Interviewer: A tyrosine on one strand of our target lies where a nanobody's CDR2 and CDR3 loops meet. The target is small ribosomal subunit protein bS6 from Caminibacter mediatlanticus: MSLRHYETMVIVKPTLTDEEKEAIIDNIKKVISDFKGEVVAVDNIGVRELAYPIEKFERGHYYIIYYKAPAEAVIELERQLRYNEEVLRFMTVKYETKKDIKRWEEMAKNV

The starting nanobody, our binder, is: QVQLVESGGGLVQAGGSLKVSCAASGRTFSDLVIAWFRQAPGKEREFVSGIIRGILLLYADSVKGRFTISRDNTKNTVSLQMDSLKPEDTAVYYCAAALYIGHYRFSPEGYDYWGQGTQVTVSS

Here is the predicted structure of the unmutated complex.
């Protein structure tokens, strides 16, 4: 299986402790690793205002995960994020063209 | 392909307010990173404010508390409400769009689509 370039944005509840947030990130890394993928960078953006309330939260803690993985890893990762009550939103983007992969590499390098 | 059209610029006195808007066609704002940049005479374009995928709001430090970015779900528009305007806010305001998230979100080079700009002039 060839590894593809992904980014996944994850927004978690802003009220989580550092340990709870670390556990979410560690689980993401484990899922990707279990499918022989590699997390290249984790961009911890921090707490930001949401454009609209989600579950009555007006702010969320924002991460961007840059990783290479087979598609099966993404399917399982998104399944686990969907059922995690501490995750408010997530969205995955696949980078496919040579131009887009170059941008991905630059973004991940400069985290 | 995304096309962006800015509107709402004009002349206003210092301390006043003005609203600029950006209408998109081709894709919904929920699929995009949308940002406002501005360029004063003799300066480079600088990031002002943005919305990531219709959810996450961003502001430059120089405008926090004075500017409010919002979206209109029904019109596929993003607006920037600018209050407590200062002469230093005088610039051409550009709407920009990108498909990808990342730290390039603060740099003009991270954006693939641009409007033609709208002039905001704040008189002292």
């Amino acid at each position: 299986m060839s590894l593809r370039h992904y980014e996944t944005m994850v927004i978690v509840k802003p009220t989580l402790t550092d340990e709870e947030k670390e556990a979410i990130i560690d689980n993401i890394k484990k899922v990707i690793s279990d499918f022989k993928g590699e997390v290249v960078a984790v961009d911890n953006i921090g707490v930001r205002e949401l454009a609209y309330p989600i579950e009555k939260f007006e702010r969320g803690h924002y991460y961007i995960i840059y990783y290479k993985a087979p598609a099966e890893a993404v399917i399982e990762l998104e399944r686990q994020l969907r059922y995690n009550e501490e995750v408010l939103r997530f969205m995955t983007v696949k980078y496919e063209t040579k131009k887009d992969i170059k941008r991905w590499e630059e973004m991940a390098k400069n985290v | 392909q995304v096309q962006l059209v800015e509107s709402g610029g004009g002349l206003v006195q210092a301390g006043g307010s003005l609203k600029v808007s950006c209408a998109a066609s081709g894709r919904t704002f929920s699929d995009l990173v949308i940002a406002w940049f501005r360029q004063a005479p003799g300066k480079e374009r600088e990031f002002v404010s943005g919305i990531i995928r219709g959810i996450l709001l961003l502001y430059a430090d120089s405008v926090k508390g004075r500017f409010t970015i919002s979206r209109d779900n029904t019109k596929n528009t993003v607006s920037l409400q600018m209050d407590s305007l200062k002469p230093e806010d005088t610039a051409v305001y550009y709407c920009a769009a990108a498909l990808y998230i990342g730290h390039y979100r603060f740099s003009p080079e991270g954006y693939d689509y641009w409007g033609q700009g709208t002039q905001v002039t704040v008189s002292s």

Designer: That tyrosine is target Y62, numbering each chain sequentially rather than by an antibody scheme. Every structure and outcome here is computed, not measured.

Interviewer: The first step is L57→K + H103→Y. Binder L57 pairs backbones with target E49 and lies against target L50 and A51; binder H103 meets target M107 and N110. What happens?

Designer: It is a poorer predicted binder, so the start remains our template, the best design so far. No reliable pose emerges, and neither swap can be singled out.

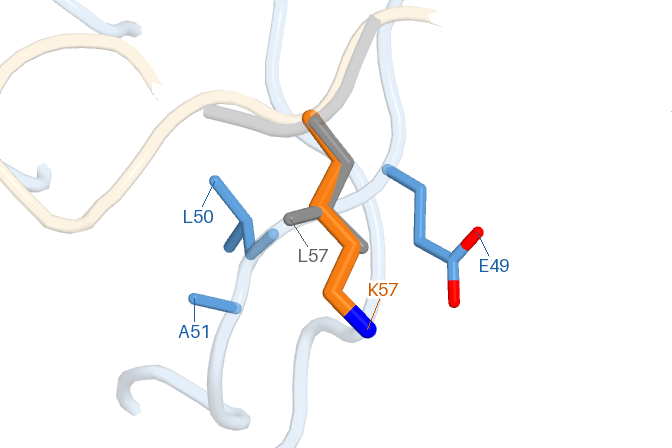
L57→K beside target E49, L50 and A51, with the old side chain gray, the new orange and the target blue. In every panel, a dashed line is a polar contact in that particular model; the text counts only contacts that most of the models share.

Interviewer: And L56→I + L58→F, in CDR2? Both leucines touch target R48, and binder L56 also reaches target Y62.

Designer: That is a far better predicted binder and becomes the template. Binder I56 keeps both partners and adds target I11, while binder F58 has no consistent contact in this model. Branched isoleucine may fit more snugly, but the swaps share the credit.

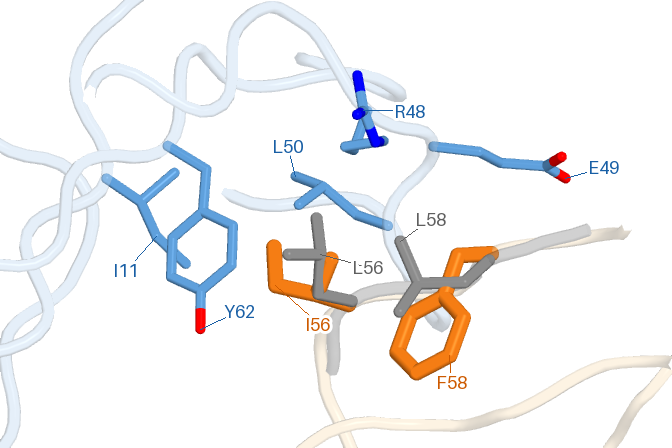
L56→I + L58→F with target I11, R48 and Y62.

Interviewer: Next is I56→D + Y59→G + H103→M + R105→H. Binder I56 and H103 sit as described, binder Y59 grazes target E49, and binder R105 grazes target D43 and I45.

Designer: It is far inferior by the score, with no dependable pose. Burying aspartate beside target I11 is one plausible cost.

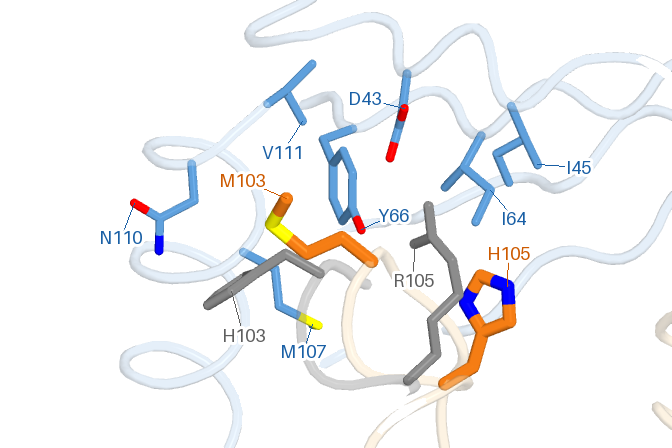
H103→M + R105→H with target D43, I45, M107 and N110.

Interviewer: What about I55→M + I56→R + Y100→Q + H103→Q? Of the new positions, binder I55 pairs backbones with target A51, while binder Y100 rests on target V93 and Y95 and hydrogen-bonds to target D100.

Designer: A far poorer predicted binder results, and its placement is uncertain. Flexible side chains probably substitute badly for shaped, largely nonpolar ones.

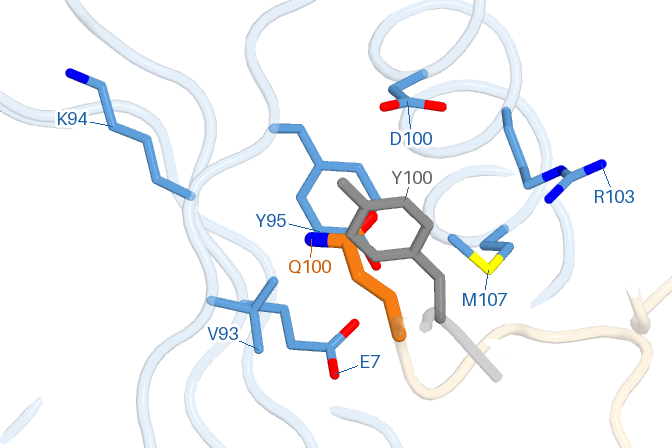
Y100→Q, overlaid on the earlier pose, with target V93, Y95 and D100.

Interviewer: Then I56→Y + G110→K? Binder I56 nestles among target I11, R48 and Y62; binder G110 has no regular partner.

Designer: By the score it is far inferior, again without a trustworthy pose. Tyrosine may be too bulky there, though replacing glycine could also distort CDR3.

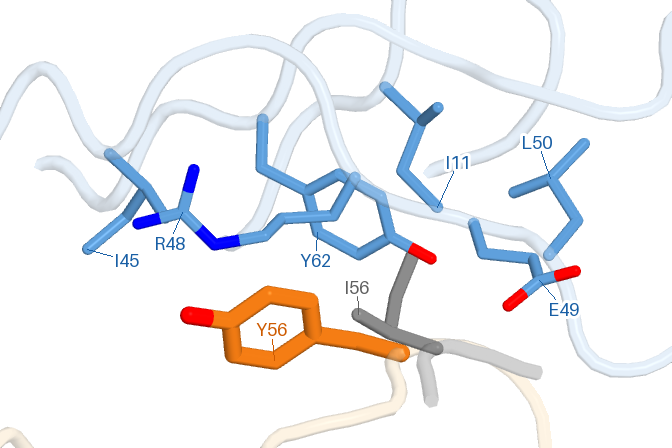
I56→Y among target I11, R48 and Y62.

Interviewer: How does V33→T + L99→P + Y104→D + S107→T fare? Only binder Y104 has a steady contact, with target M107.

Designer: It is superior by the score and becomes the template. Binder D104 only brushes target M107, but binder I101 gains target M91 and V93, and the backbone of binder G102 hydrogen-bonds to target E7. Together the swaps may reshape CDR3.

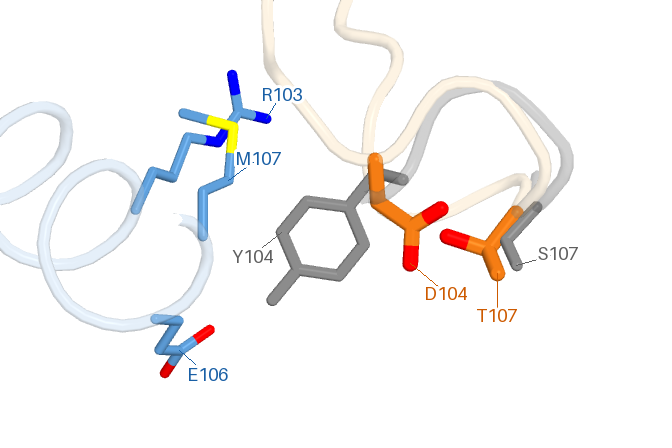
Y104→D + S107→T near target R103 and M107.

Interviewer: Consider R53→D + G54→R + G102→D + G110→A. Binder R53 lies on target M91, binder G54 skims target A51 and Y52, binder G102 bonds to target E7, and binder G110 skims target R103.

Designer: This is a much poorer predicted binder, with no settled pose. Aspartate near target E7 may be repelled, and the loops may need their glycines to turn.

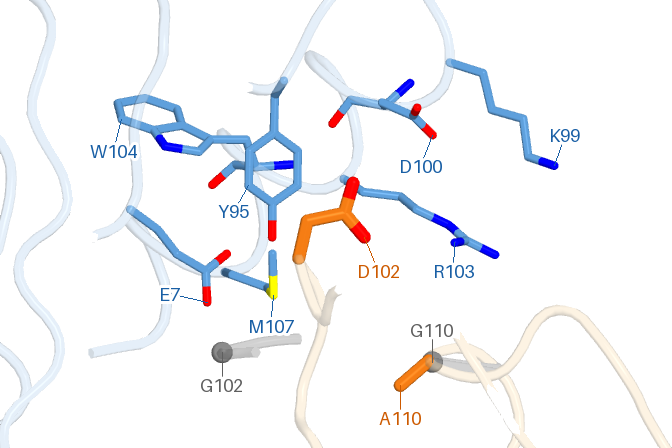
G102→D + G110→A, overlaid on the earlier pose, with target E7 and R103.

Interviewer: And D31→E + A98→T, where neither old residue has a lasting contact?

Designer: The pair gives a better predicted binder and is carried forward. Binder E31 stays clear and binder T98 grazes target R103. That arginine gains a salt bridge to binder D104 and a hydrogen bond to the backbone of binder G110, suggesting an indirect effect on how CDR3 sits.

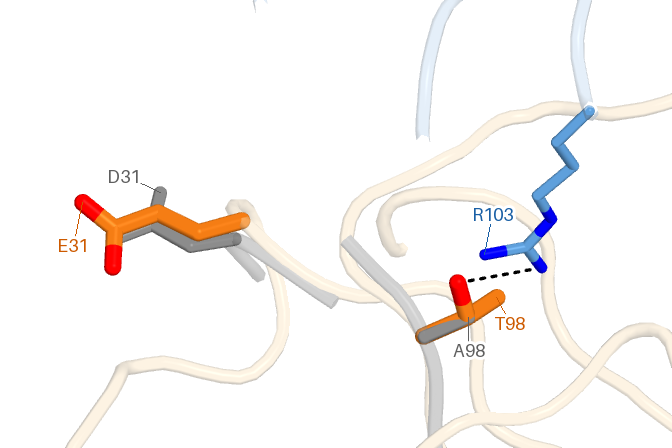
D31→E + A98→T with target R103.

Interviewer: What of Y100→L + G102→F + G110→P + D112→M? Binder Y100 bonds to target D100, binder G102 to target E7, and binder G110 and D112 to target R103.

Designer: It comes out far inferior by the score. Binder L100 meets target Y95 and R103, and binder F102 meets target M107, but the polar bonds you name vanish. Nonpolar packing apparently cannot replace them.

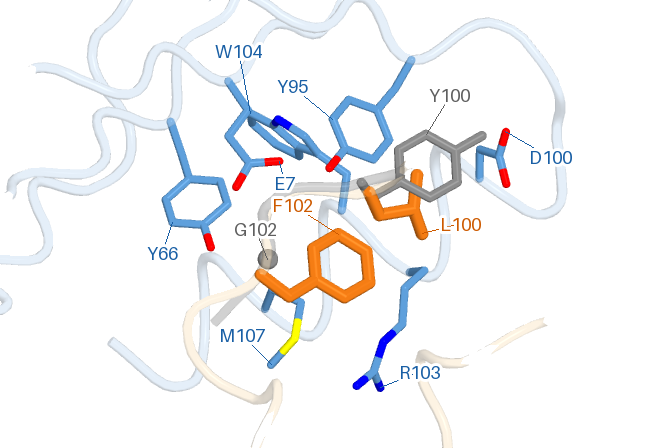
Y100→L + G102→F with target E7, Y95, D100 and M107.

Interviewer: Now R53→W + D104→R. Binder R53 touches target M91; binder D104 bridges to target R103 and touches target M107.

Designer: That makes a far poorer predicted binder. Binder W53 covers target M91 and V93, but the bridge goes, and binder H103 loses target Y66 and N110. An arginine facing target R103 may be repelled.

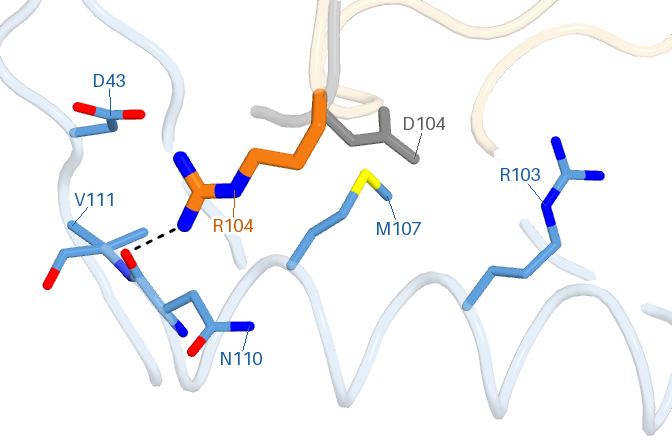
D104→R near target R103 and M107.

Interviewer: Take I52→L + R53→G + I101→L + D104→N. Alongside those same two positions, binder I52 touches target Y62, and binder I101 sits on target E7, M9, I64 and V93.

Designer: By the score, far inferior. Binder L52 keeps its partner and binder L101 trades target I64 for M91. Binder G53 hardly reaches target M91, and neutral binder N104 forms no salt bridge. Lost packing and lost charge may both matter.

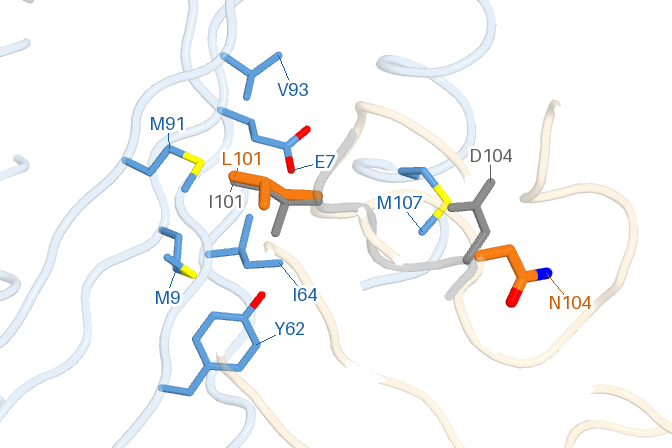
I101→L + D104→N with target M9, I64, M91 and M107.

Interviewer: What does I52→F + Y100→H do? The isoleucine leans on target Y62, the tyrosine on target V93, Y95 and D100.

Designer: It yields a much poorer predicted binder. Binder F52 only grazes target Y62, binder H100 keeps just target Y95, and binder D104 loses its bridge. Histidine is probably too short to reach target D100.

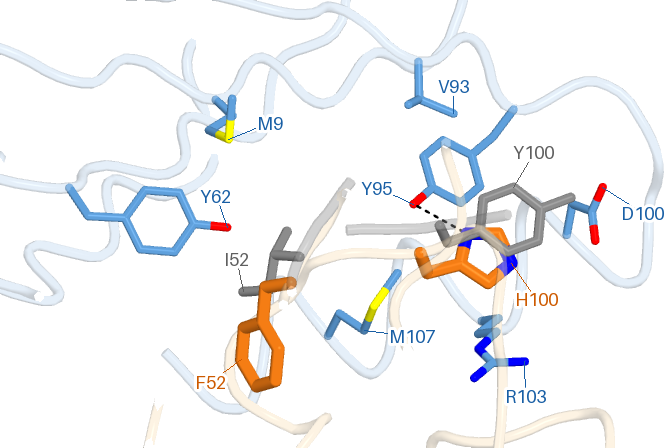
I52→F + Y100→H with target Y62, Y95 and D100.

Interviewer: And S30→R + R105→S? Binder S30 has no steady partner; binder R105 brushes target D43, I45 and I64.

Designer: The variant is inferior by the score. Neither new residue holds a contact, and binder H103 loses target Y66, M107 and N110. Binder R105 may help position that neighbour.

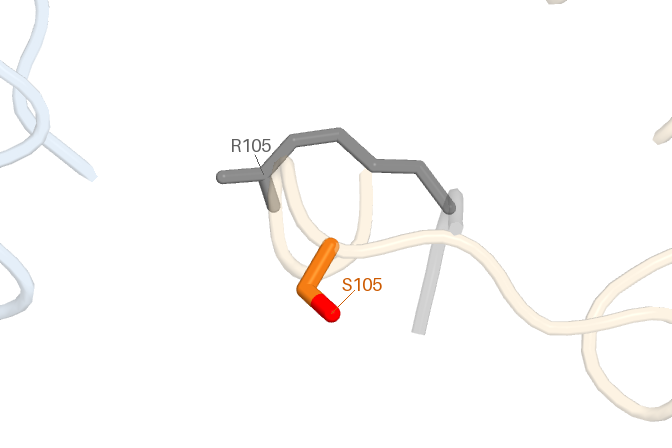
R105→S, with the earlier binder overlaid on the new pose.

Interviewer: How about I52→T + I55→L + D104→T + Y111→S? Binder I52 meets target Y62, binder I55 meets target A51 and R89, and binder D104 bridges to target R103, which binder Y111 skims.

Designer: It is a poorer predicted binder. Binder L55 adds target I11, L50, Y52 and I54, but binder T52 scarcely reaches target Y62, the bridge disappears, and binder H103 sheds contacts. Those losses seem to outweigh the extra packing.

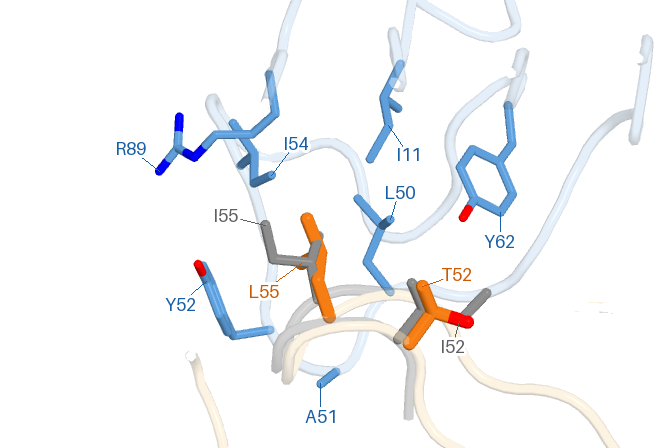
I52→T + I55→L with target I11, Y52, Y62 and R89.

Interviewer: Then I55→V + L57→F? Both pair with the target's backbone, binder I55 also touching target R89, and binder L57 lying along target E49, L50 and A51.

Designer: That is far inferior by the score. The backbone bonds survive, but binder V55 loses target R89, binder F57 packs only against target A51, and binder I52 leaves target Y62. Side-chain fit appears to matter even when backbones still pair.

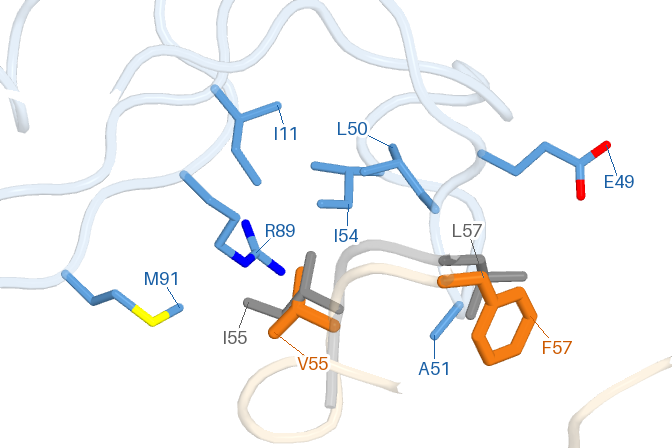
I55→V + L57→F with target E49, L50, A51 and R89.

Interviewer: And R53→N + F58→L + T98→N + I101→P? Binder R53 touches target M91, binder F58 by now rests on target I45, R48 and Y62, binder T98 grazes target R103, and binder I101 covers target E7, M9, I64 and V93.

Designer: We get a far poorer predicted binder. Binder N53 shifts to target M9, binder L58 keeps only target R48, and binder P101 moves to target M91, V93 and Y95. Binder D104 loses its bridge too. Reduced coverage of the target's strands is a likely cause.

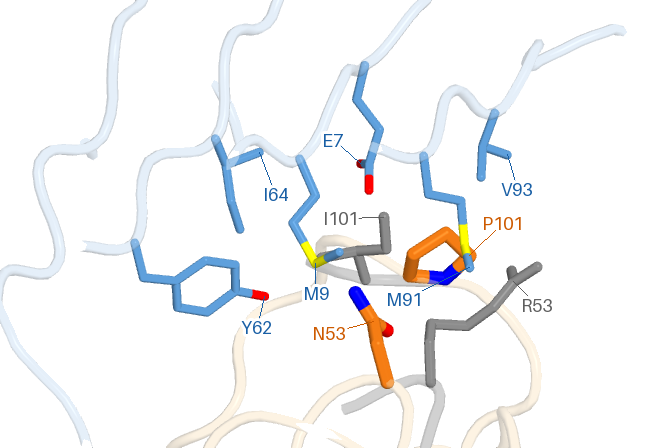
R53→N + I101→P with target E7, M9, M91 and V93.

Interviewer: Which design is best overall?

Designer: The template carrying D31→E + V33→T + L56→I + L58→F + A98→T + L99→P + Y104→D + S107→T. It is a far better predicted binder than the start, with a confidently modelled interface: QVQLVESGGGLVQAGGSLKVSCAASGRTFSELTIAWFRQAPGKEREFVSGIIRGIILFYADSVKGRFTISRDNTKNTVSLQMDSLKPEDTAVYYCAATPYIGHDRFTPEGYDYWGQGTQVTVSS

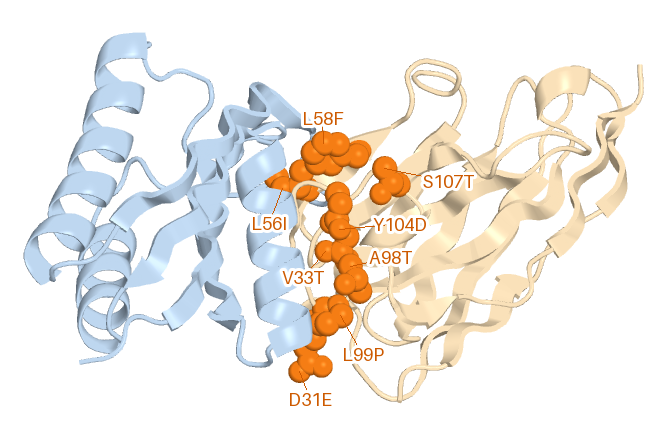
The final complex, target pale blue and binder pale orange, with side chains that differ from the start as orange spheres.

Interviewer: So what does this target want?

Designer: In the binder's CDR2, the predictions favor closely fitting hydrophobic residues: I52, I56 and F58 around target Y62, and I55 and L57 pairing backbones with target A51 and E49. Binder R53 lays its long side chain on target M91.

In CDR3 they favor tyrosine at 100 to reach target D100, isoleucine at 101 on the strands, glycine at 102 beside target E7, and histidine at 103 against target M107 and N110. Acidic binder residues 104 and 112, with the backbone of binder G110, hold target R103.

They disfavor designs with charge or bulk at binder 56, replaced loop glycines, or polar bonds traded for extra packing. Because the swaps all come in groups, each single-position preference remains an inference.